Target, a hemerythrin from an unclassified Candidatus Margulisiibacteriota bacterium (possibly a single domain of it): MDFIVWNDTYSLNVANINEQHKELFELINNFYRGVDKSINKKTLSKVLAEFLNYTKYHFSTEETFLHKHDYPYYEEHKLVHDKFIMEIVDFQKAFNNDDIQPTIELLKFIKNWLISHIFIMDKQYSTYFQENDMIPG

Starting design, a 73-residue minibinder: QKKKKRKMMRLMKLAAIFIKLMATYAMLLFKLRKAKKDGNKEAYKKLKKELDKVYEKQDNVFDQYIEILKQLQ

Predicted structure:
Amino acid sequence: MDFIVWNDTYSLNVANINEQHKELFELINNFYRGVDKSINKKTLSKVLAEFLNYTKYHFSTEETFLHKHDYPYYEEHKLVHDKFIMEIVDFQKAFNNDDIQPTIELLKFIKNWLISHIFIMDKQYSTYFQENDMIPG
Amino acid sequence: QKKKKRKMMRLMKLAAIFIKLMATYAMLLFKLRKAKKDGNKEAYKKLKKELDKVYEKQDNVFDQYIEILKQLQ
């Protein structure tokens, strides 16, 4: 059973962003399975790196889109992205240095961060662009 | 119009509650890491139970949020 499951309530009016959110869900599920099955550190470190690298790519895609369309709350959206990246990078450094281990509780945090970010902040920009006829429906 | 405004206000309140629960979860997660590092097995076990309770609250709040969001579509 997957730890986080996509459904259409997550959908925004931006198809490539929806595809990237689905990929994030799969990367989170892979990370969860790695922790749940206690896979070796080298493999788990690669899974975390894949998640982090794709998250940076996804945030860059979103930020470029928001900036290009002069989204009024672009700076706030970017700050939330930057803070999350910083927290995961700090965790990654400590994990690679054998100071901490990933736990299921960390995965629950990441899941609920992403869910809330999509429904609260991403839905906000999707609604804004739809109401201003900037995104084809 | 009055119904739609009331539902939007409930969504904002539920979102605020979820964000507060996220902050609580993050604080407890930090304490969990410290308890593990310190070898404090009793605190670690207690903090895991606290984290589970916050997570269950987050699930409940999110379910309510989604249900109201569906009513506005």
């Amino acid at each position: 059973m997957d730890f986080i499951v996509w459904n259409d309530t997550y959908s925004l009016n931006v198809a490539n962003i929806n595809e990237q959110h689905k990929e994030l869900f799969e990367l989170i599920n892979n990370f969860y399975r790695g922790v749940d099955k206690s896979i070796n550190k080298k493999t788990l470190s690669k899974v975390l790196a894949e998640f982090l690298n794709y998250t940076k790519y996804h945030f860059s895609t979103e930020e470029t889109f928001l900036h290009k369309h002069d989204y009024p709350y672009y700076e706030e959206h970017k700050l939330v992205h930057d803070k999350f990246i910083m927290e995961i990078v700090d965790f990654q450094k400590a994990f690679n240095n054998d100071d901490i281990q990933p736990t299921i509780e960390l995965l629950k945090f990441i899941k609920n961060w992403l869910i809330s970010h999509i429904f609260i902040m991403d839905k906000q920009y999707s609604t804004y662009f739809q109401e201003n006829d900037m995104i084809p429906g | 119009q009055k119904k739609k405004k009331r539902k939007m206000m409930r969504l904002m309140k539920l979102a605020a509650i979820f964000i507060k629960l996220m902050a609580t979860y993050a604080m407890l997660l930090f304490k969990l890491r410290k308890a593990k590092k310190d070898g404090n097995k009793e605190a670690y076990k207690k903090l895991k139970k606290e984290l589970d309770k916050v997570y269950e609250k987050q699930d409940n709040v999110f379910d309510q949020y989604i249900e109201i969001l569906k009513q506005l579509q």

The binder laid two helices against a mostly helical face of the target. Helix 1 ran from target Ile120 past Trp113 and Phe109 to Phe91, while helix 2 ran from target Glu105 past Lys108 and Asn112 to Phe119. All structures, and all verdicts on whether binding rose, fell or held, were computed rather than measured. Each mutant was compared with the current lead, initially the starting design.

## Mutant 1: position 51

The p.Leu51Ala mutant was inferior by the score and was set aside. In helix 2, Leu51 had rested against target Glu105, whereas the short alanine made no steady contact. Binder Met22 also lost target Phe109, so the cost may not have arisen at position 51 itself.

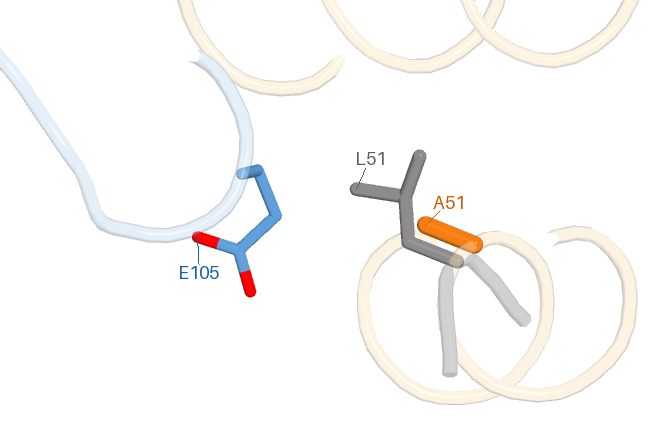
The p.Leu51Ala edit beside target Glu105, with the old side chain in gray, the new one in orange and target residues in blue. Throughout, dashed lines are the polar contacts of just the one model drawn; some don't hold up in repeat predictions, and the text doesn't count them.

## Mutant 2: position 18

With p.Phe18Val, the design proved inferior. The ring in helix 1 had covered target Asn112 and Ser116; valine met Ile120 instead. Neighbouring contacts shifted, and binder Met22 lost target Phe109 and Asn112. A small branched side chain probably could not fill the space left by the ring.

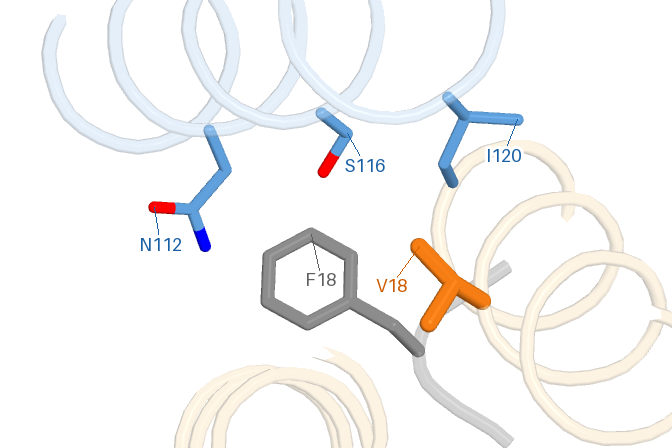
The p.Phe18Val edit with target Asn112, Ser116 and Ile120.

## Mutant 3: position 69

The edit p.Leu69Trp was superior by the score and gave a new lead. Near the end of helix 2, leucine had touched only target Phe119. Tryptophan kept that contact and reached Thr9 and Lys123, while binder Tyr65 replaced Ile19 against target Ile120. The broad indole likely helped by covering more surface at the edge of the site.

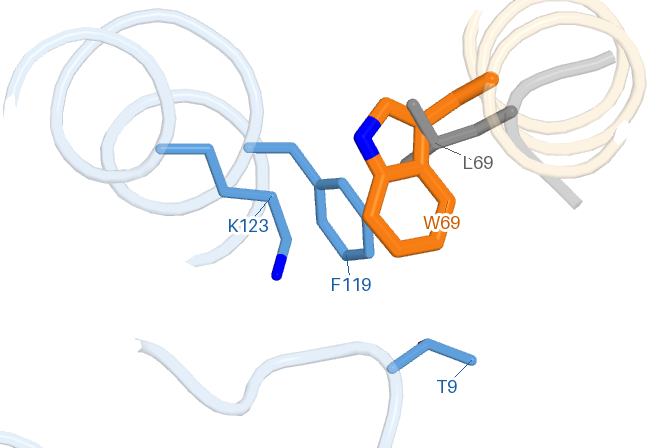
The p.Leu69Trp edit with target Thr9, Phe119 and Lys123.

## Mutant 4: position 58

Against the current lead, now carrying Trp69, p.Gln58Met was far inferior. The glutamine in helix 2 had hydrogen-bonded to target Asn112. Methionine, similar in length, could only lie against that residue, and binder Tyr55 lost its own contact with it. The target's amide appeared to need a polar partner.

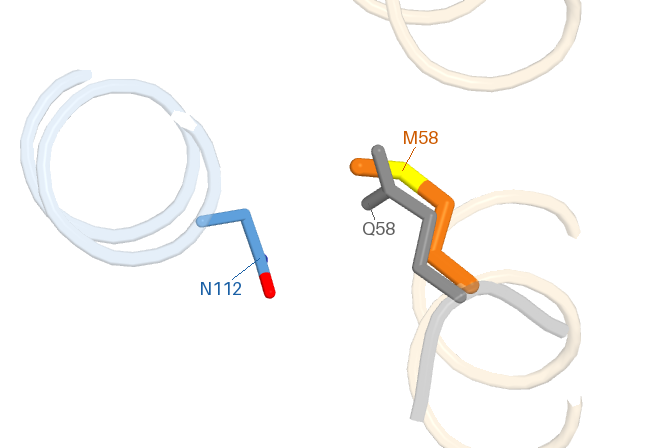
The p.Gln58Met edit beside target Asn112.

## Mutant 5: position 58

The score placed p.Gln58Tyr far below the current lead. Tyrosine hydrogen-bonded to target Ser116 and the backbone of Asn112, but binder Phe18 lost Asn112, and binder Tyr25 and Leu32 lost packing against target Glu105. Hydrogen bonding alone was thus insufficient; glutamine probably offered the right geometry without disturbing helix 1.

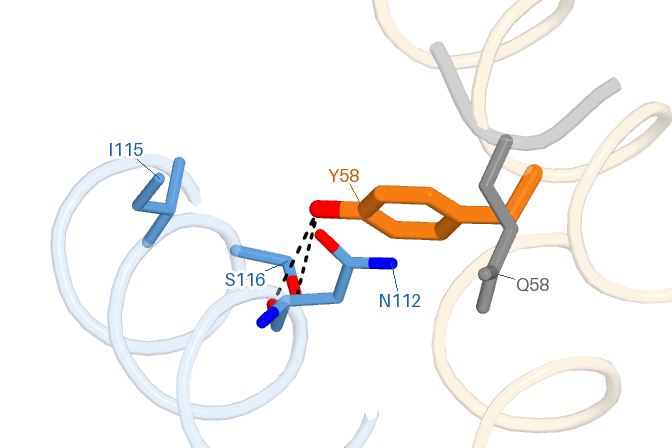
The p.Gln58Tyr edit with target Asn112, Ile115 and Ser116.

## Mutant 6: position 62

Adding a hydroxyl through p.Phe62Tyr gave a markedly inferior mutant. The helix 2 ring still lay on target Ile115 and Phe119 and gained a hydrogen bond to Tyr10, although binder Tyr65 ceded target Ile120 to Ile19. These contacts did not explain so large a drop. A polar tip may have been costly in this hydrophobic spot.

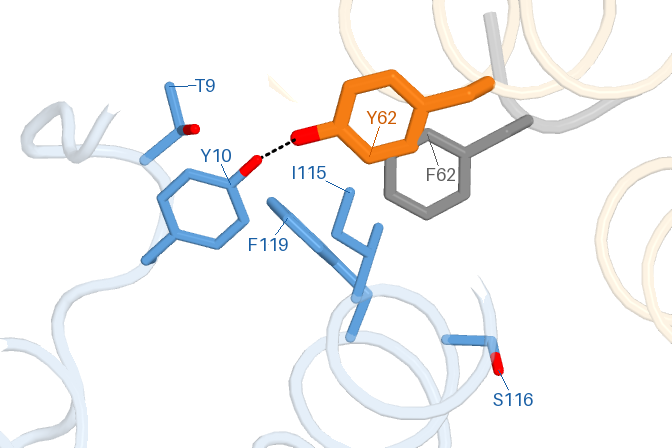
The p.Phe62Tyr edit with target Thr9, Tyr10, Ile115, Ser116 and Phe119.

## Mutant 7: position 62

The p.Phe62Met mutant was about level with the current lead, which was retained. Methionine preserved the contacts with target Ile115 and Phe119 and added Ser116. A nonpolar side chain seemed sufficient here, with or without a ring.

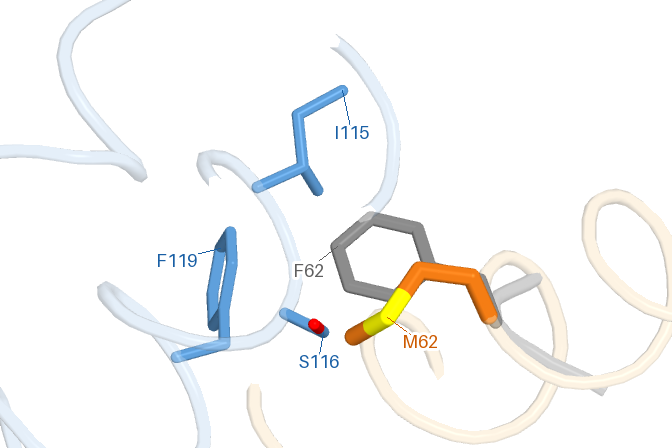
The p.Phe62Met edit with target Ile115, Ser116 and Phe119.

## Mutant 8: position 51

Repeated in the Trp69 background, p.Leu51Ala left the score essentially unchanged and was not adopted. Alanine again gave up target Glu105, but binder Met22 kept its contacts this time. The leucine's contribution therefore appeared to depend on the rest of the design.

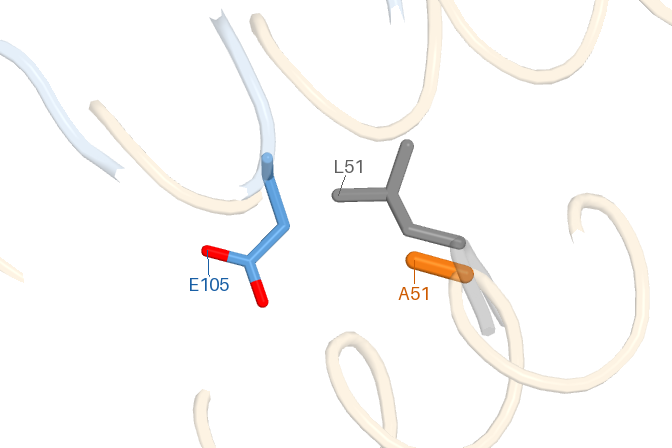
The p.Leu51Ala edit beside target Glu105.

## Mutant 9: position 18

The p.Phe18Ser mutant was greatly inferior by the score. Where the ring had covered target Asn112 and Ser116, serine merely grazed Ser116 and Ile120. Two hydrogen bonds also disappeared, from binder Gln58 to target Asn112 and from binder Tyr65 to the target Phe119 backbone. The ring may have been supporting helix 2 as well.

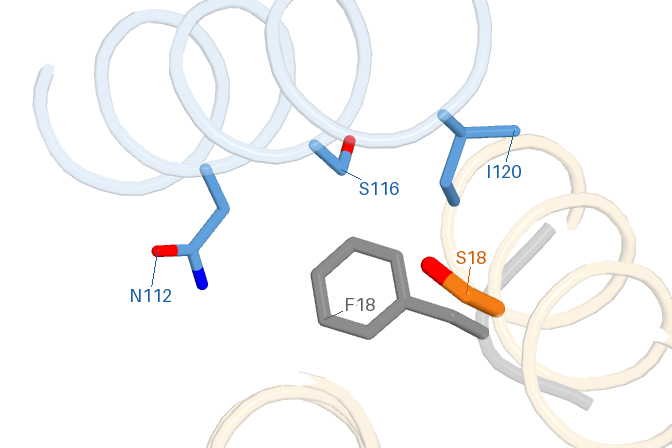
The p.Phe18Ser edit with target Asn112, Ser116 and Ile120.

## Mutant 10: position 25

Introducing p.Tyr25Arg made the design far inferior. In helix 1, tyrosine had lain against target Glu105 and Phe109 and hydrogen-bonded to the Glu105 backbone. The mutant could not be placed reliably on the target, so its contacts were unknown. Despite the nearby glutamate, a flexible cation was apparently no substitute for the ring and its hydroxyl.

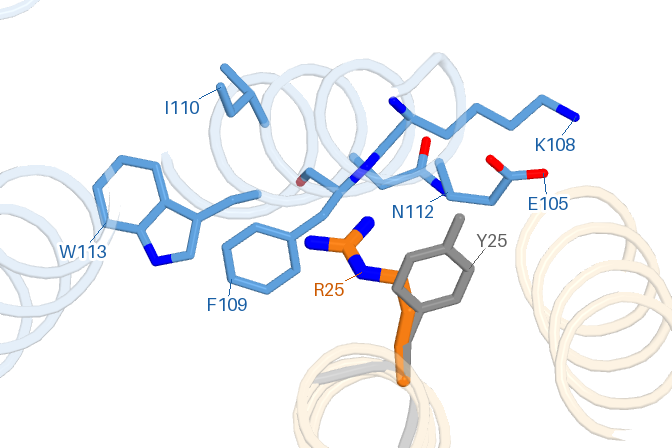
The p.Tyr25Arg edit, overlaid on the earlier design's pose, with target Glu105, Lys108, Phe109, Ile110, Asn112 and Trp113.

## Mutant 11: position 65

Little changed in the score with p.Tyr65Phe, and the current lead stood. This helix 2 residue lost its hydrogen bond to the target Phe119 backbone but still lay against Phe119, and binder Ile19 took over its contact with target Ile120. The ring seemed to matter more than the hydroxyl.

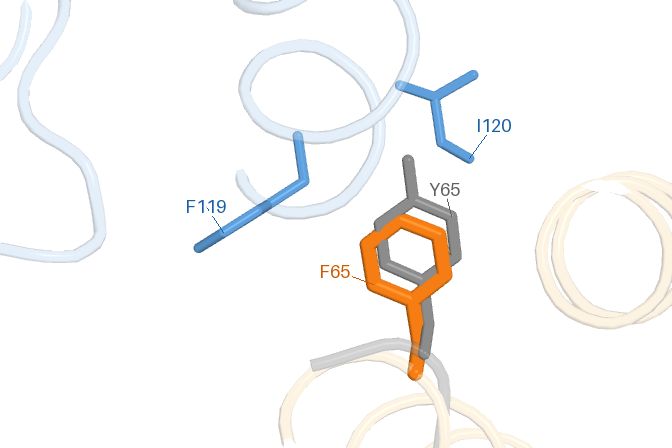
The p.Tyr65Phe edit with target Phe119 and Ile120.

## Mutant 12: position 29

The isomeric edit p.Leu29Ile was inferior. Leucine in helix 1 had fitted against target Glu105, Leu106 and Phe109; isoleucine exchanged Leu106 for Phe91. Binder Leu51 lost target Glu105, and a new salt bridge from binder Arg33 to target Asp90 did not compensate. Branching close to the backbone probably suited this patch less well.

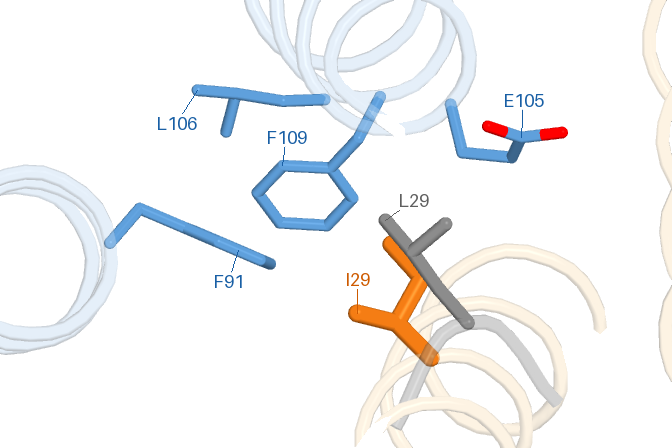
The p.Leu29Ile edit with target Phe91, Glu105, Leu106 and Phe109.

## Mutant 13: position 18

By the score, p.Phe18Tyr was comparable to the current lead and did not replace it. Tyrosine stayed on target Ser116 but lost Asn112. Taken with the valine and serine mutants, this suggested that aromatic bulk mattered more than that particular contact.

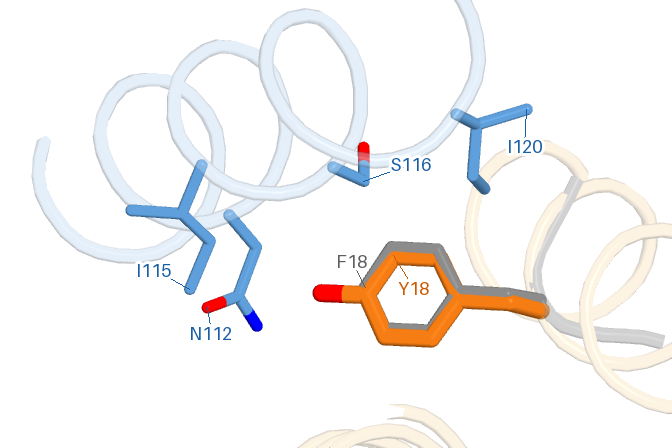
The p.Phe18Tyr edit with target Asn112, Ile115, Ser116 and Ile120.

## Mutant 14: position 33

The p.Arg33Asn edit was roughly neutral and was not kept. In the current lead, this helix 1 arginine leaned on Ile100 in a target loop, which asparagine only brushed. Binder Lys37 meanwhile gained a salt bridge to target Asp99. Either the arginine contributed little or new contacts offset its loss.

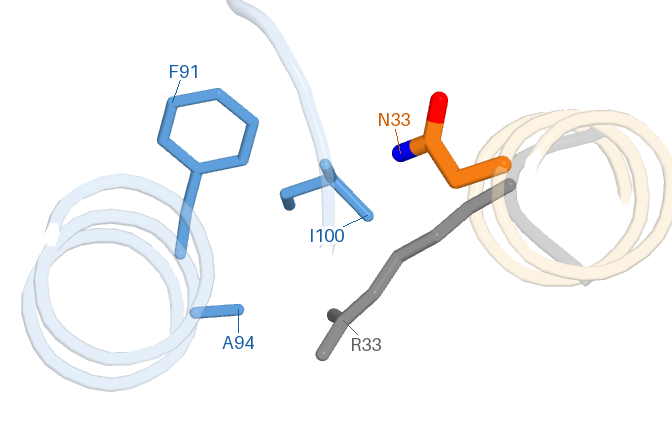
The p.Arg33Asn edit with target Phe91, Ala94 and Ile100.

## Mutant 15: position 55

A far inferior design resulted from p.Tyr55Glu. The helix 2 tyrosine had spanned target Lys108 and Asn112 and hydrogen-bonded to Lys111. Glutamate formed a salt bridge with Lys108 but lost the other two, and binder Phe18 and Tyr25 each lost a packing contact. One exposed charge pair was probably a poor exchange for a ring that engaged three residues.

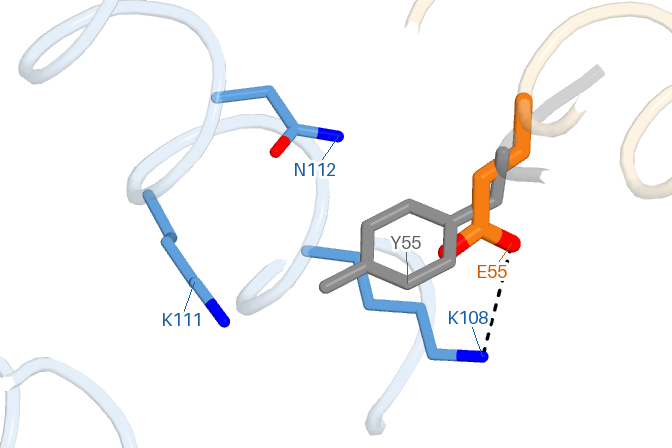
The p.Tyr55Glu edit with target Lys108, Lys111 and Asn112.

## Mutant 16: position 22

The p.Met22Glu mutant ranked as inferior to the current lead. From helix 1, methionine had nestled against target Phe109, Asn112 and Trp113. Glutamate kept only Trp113 and added a hydrogen bond to Ser116, while binder Trp69 lost target Phe119. A carboxylate was likely ill suited to this aromatic surface.

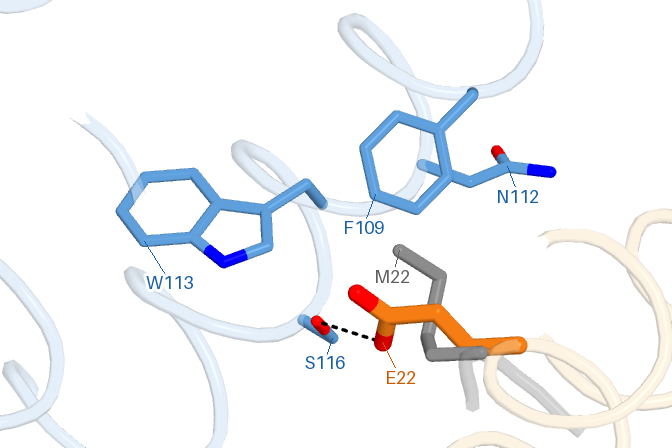
The p.Met22Glu edit with target Phe109, Asn112, Trp113 and Ser116.

## Mutant 17: position 33

The score rated p.Arg33Phe superior, and this mutant became the current lead. In place of arginine's contact with target Ile100, the ring met Phe91, Ala94, Gln101 and Pro102. Binder Leu29 and Phe30 also reached target Phe91. Binder Tyr25 lost some packing and Tyr65 its hydrogen bond, but the new hydrophobic cluster apparently outweighed both. Since asparagine had brought no gain, the benefit probably came from the ring rather than from removing the charge.

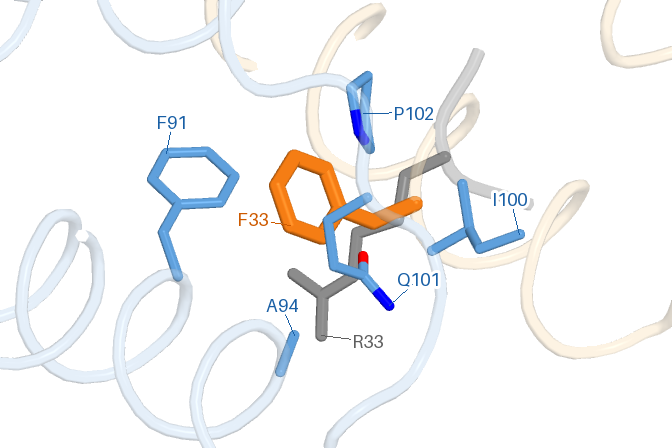
The p.Arg33Phe edit with target Phe91, Ala94, Ile100, Gln101 and Pro102.

## Mutant 18: position 62

In the lead carrying Phe33 and Trp69, p.Phe62Met was neither clearly superior nor inferior, so phenylalanine stayed. Methionine again held target Ile115 and Phe119 and added Ser116. A salt bridge from binder Asp52 to target Lys108 appeared without evident benefit.

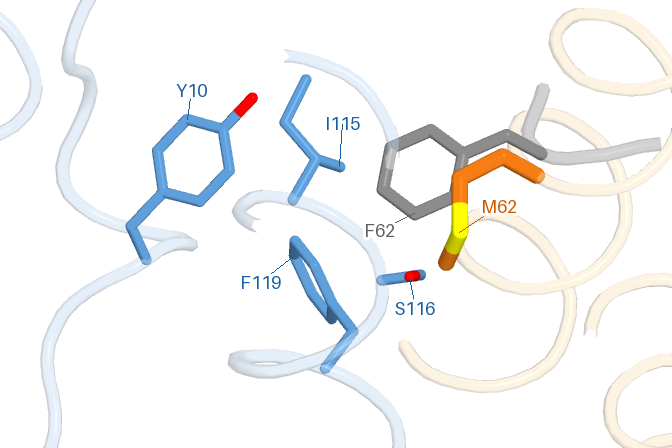
The p.Phe62Met edit with target Tyr10, Ile115, Ser116 and Phe119.

## The final design

The best design overall was p.Arg33Phe + p.Leu69Trp, which was superior to the start by the score and had a confidently predicted interface.

Final sequence: QKKKKRKMMRLMKLAAIFIKLMATYAMLLFKLFKAKKDGNKEAYKKLKKELDKVYEKQDNVFDQYIEIWKQLQ

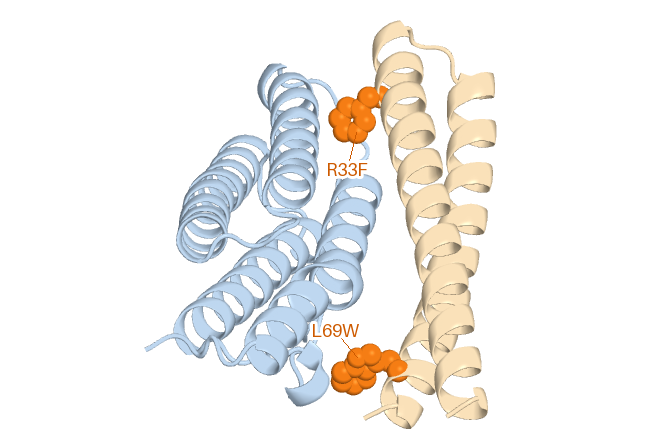
The final complex, with the target in pale blue, the binder in pale orange and the side chains that differ from the start as orange spheres.

## What the target asked of a binder

The predictions favored a well-fitted centre extended by an aromatic residue at each end: binder Phe33 between target Phe91 and Pro102, and binder Trp69 against target Thr9, Phe119 and Lys123.

On binder helix 1, they favored an aromatic ring at 18 over target Ser116, methionine at 22 against target Phe109 and Trp113, tyrosine at 25 beside target Glu105, and leucine at 29 against target Leu106. On helix 2, they favored tyrosine at 55 across target Lys108 and Lys111, glutamine at 58 paired with target Asn112, and phenylalanine or methionine at 62 against target Ile115 and Phe119. Position 65 accepted phenylalanine or tyrosine, and Leu51 was dispensable in only one of two backgrounds.

Predicted binding suffered from small side chains at binder position 18, charged ones at 22, 25 or 55, isoleucine at 29, methionine or tyrosine at 58, and a hydroxyl on the ring at 62. In these models, a new hydrogen bond or salt bridge did not make up for disturbed packing.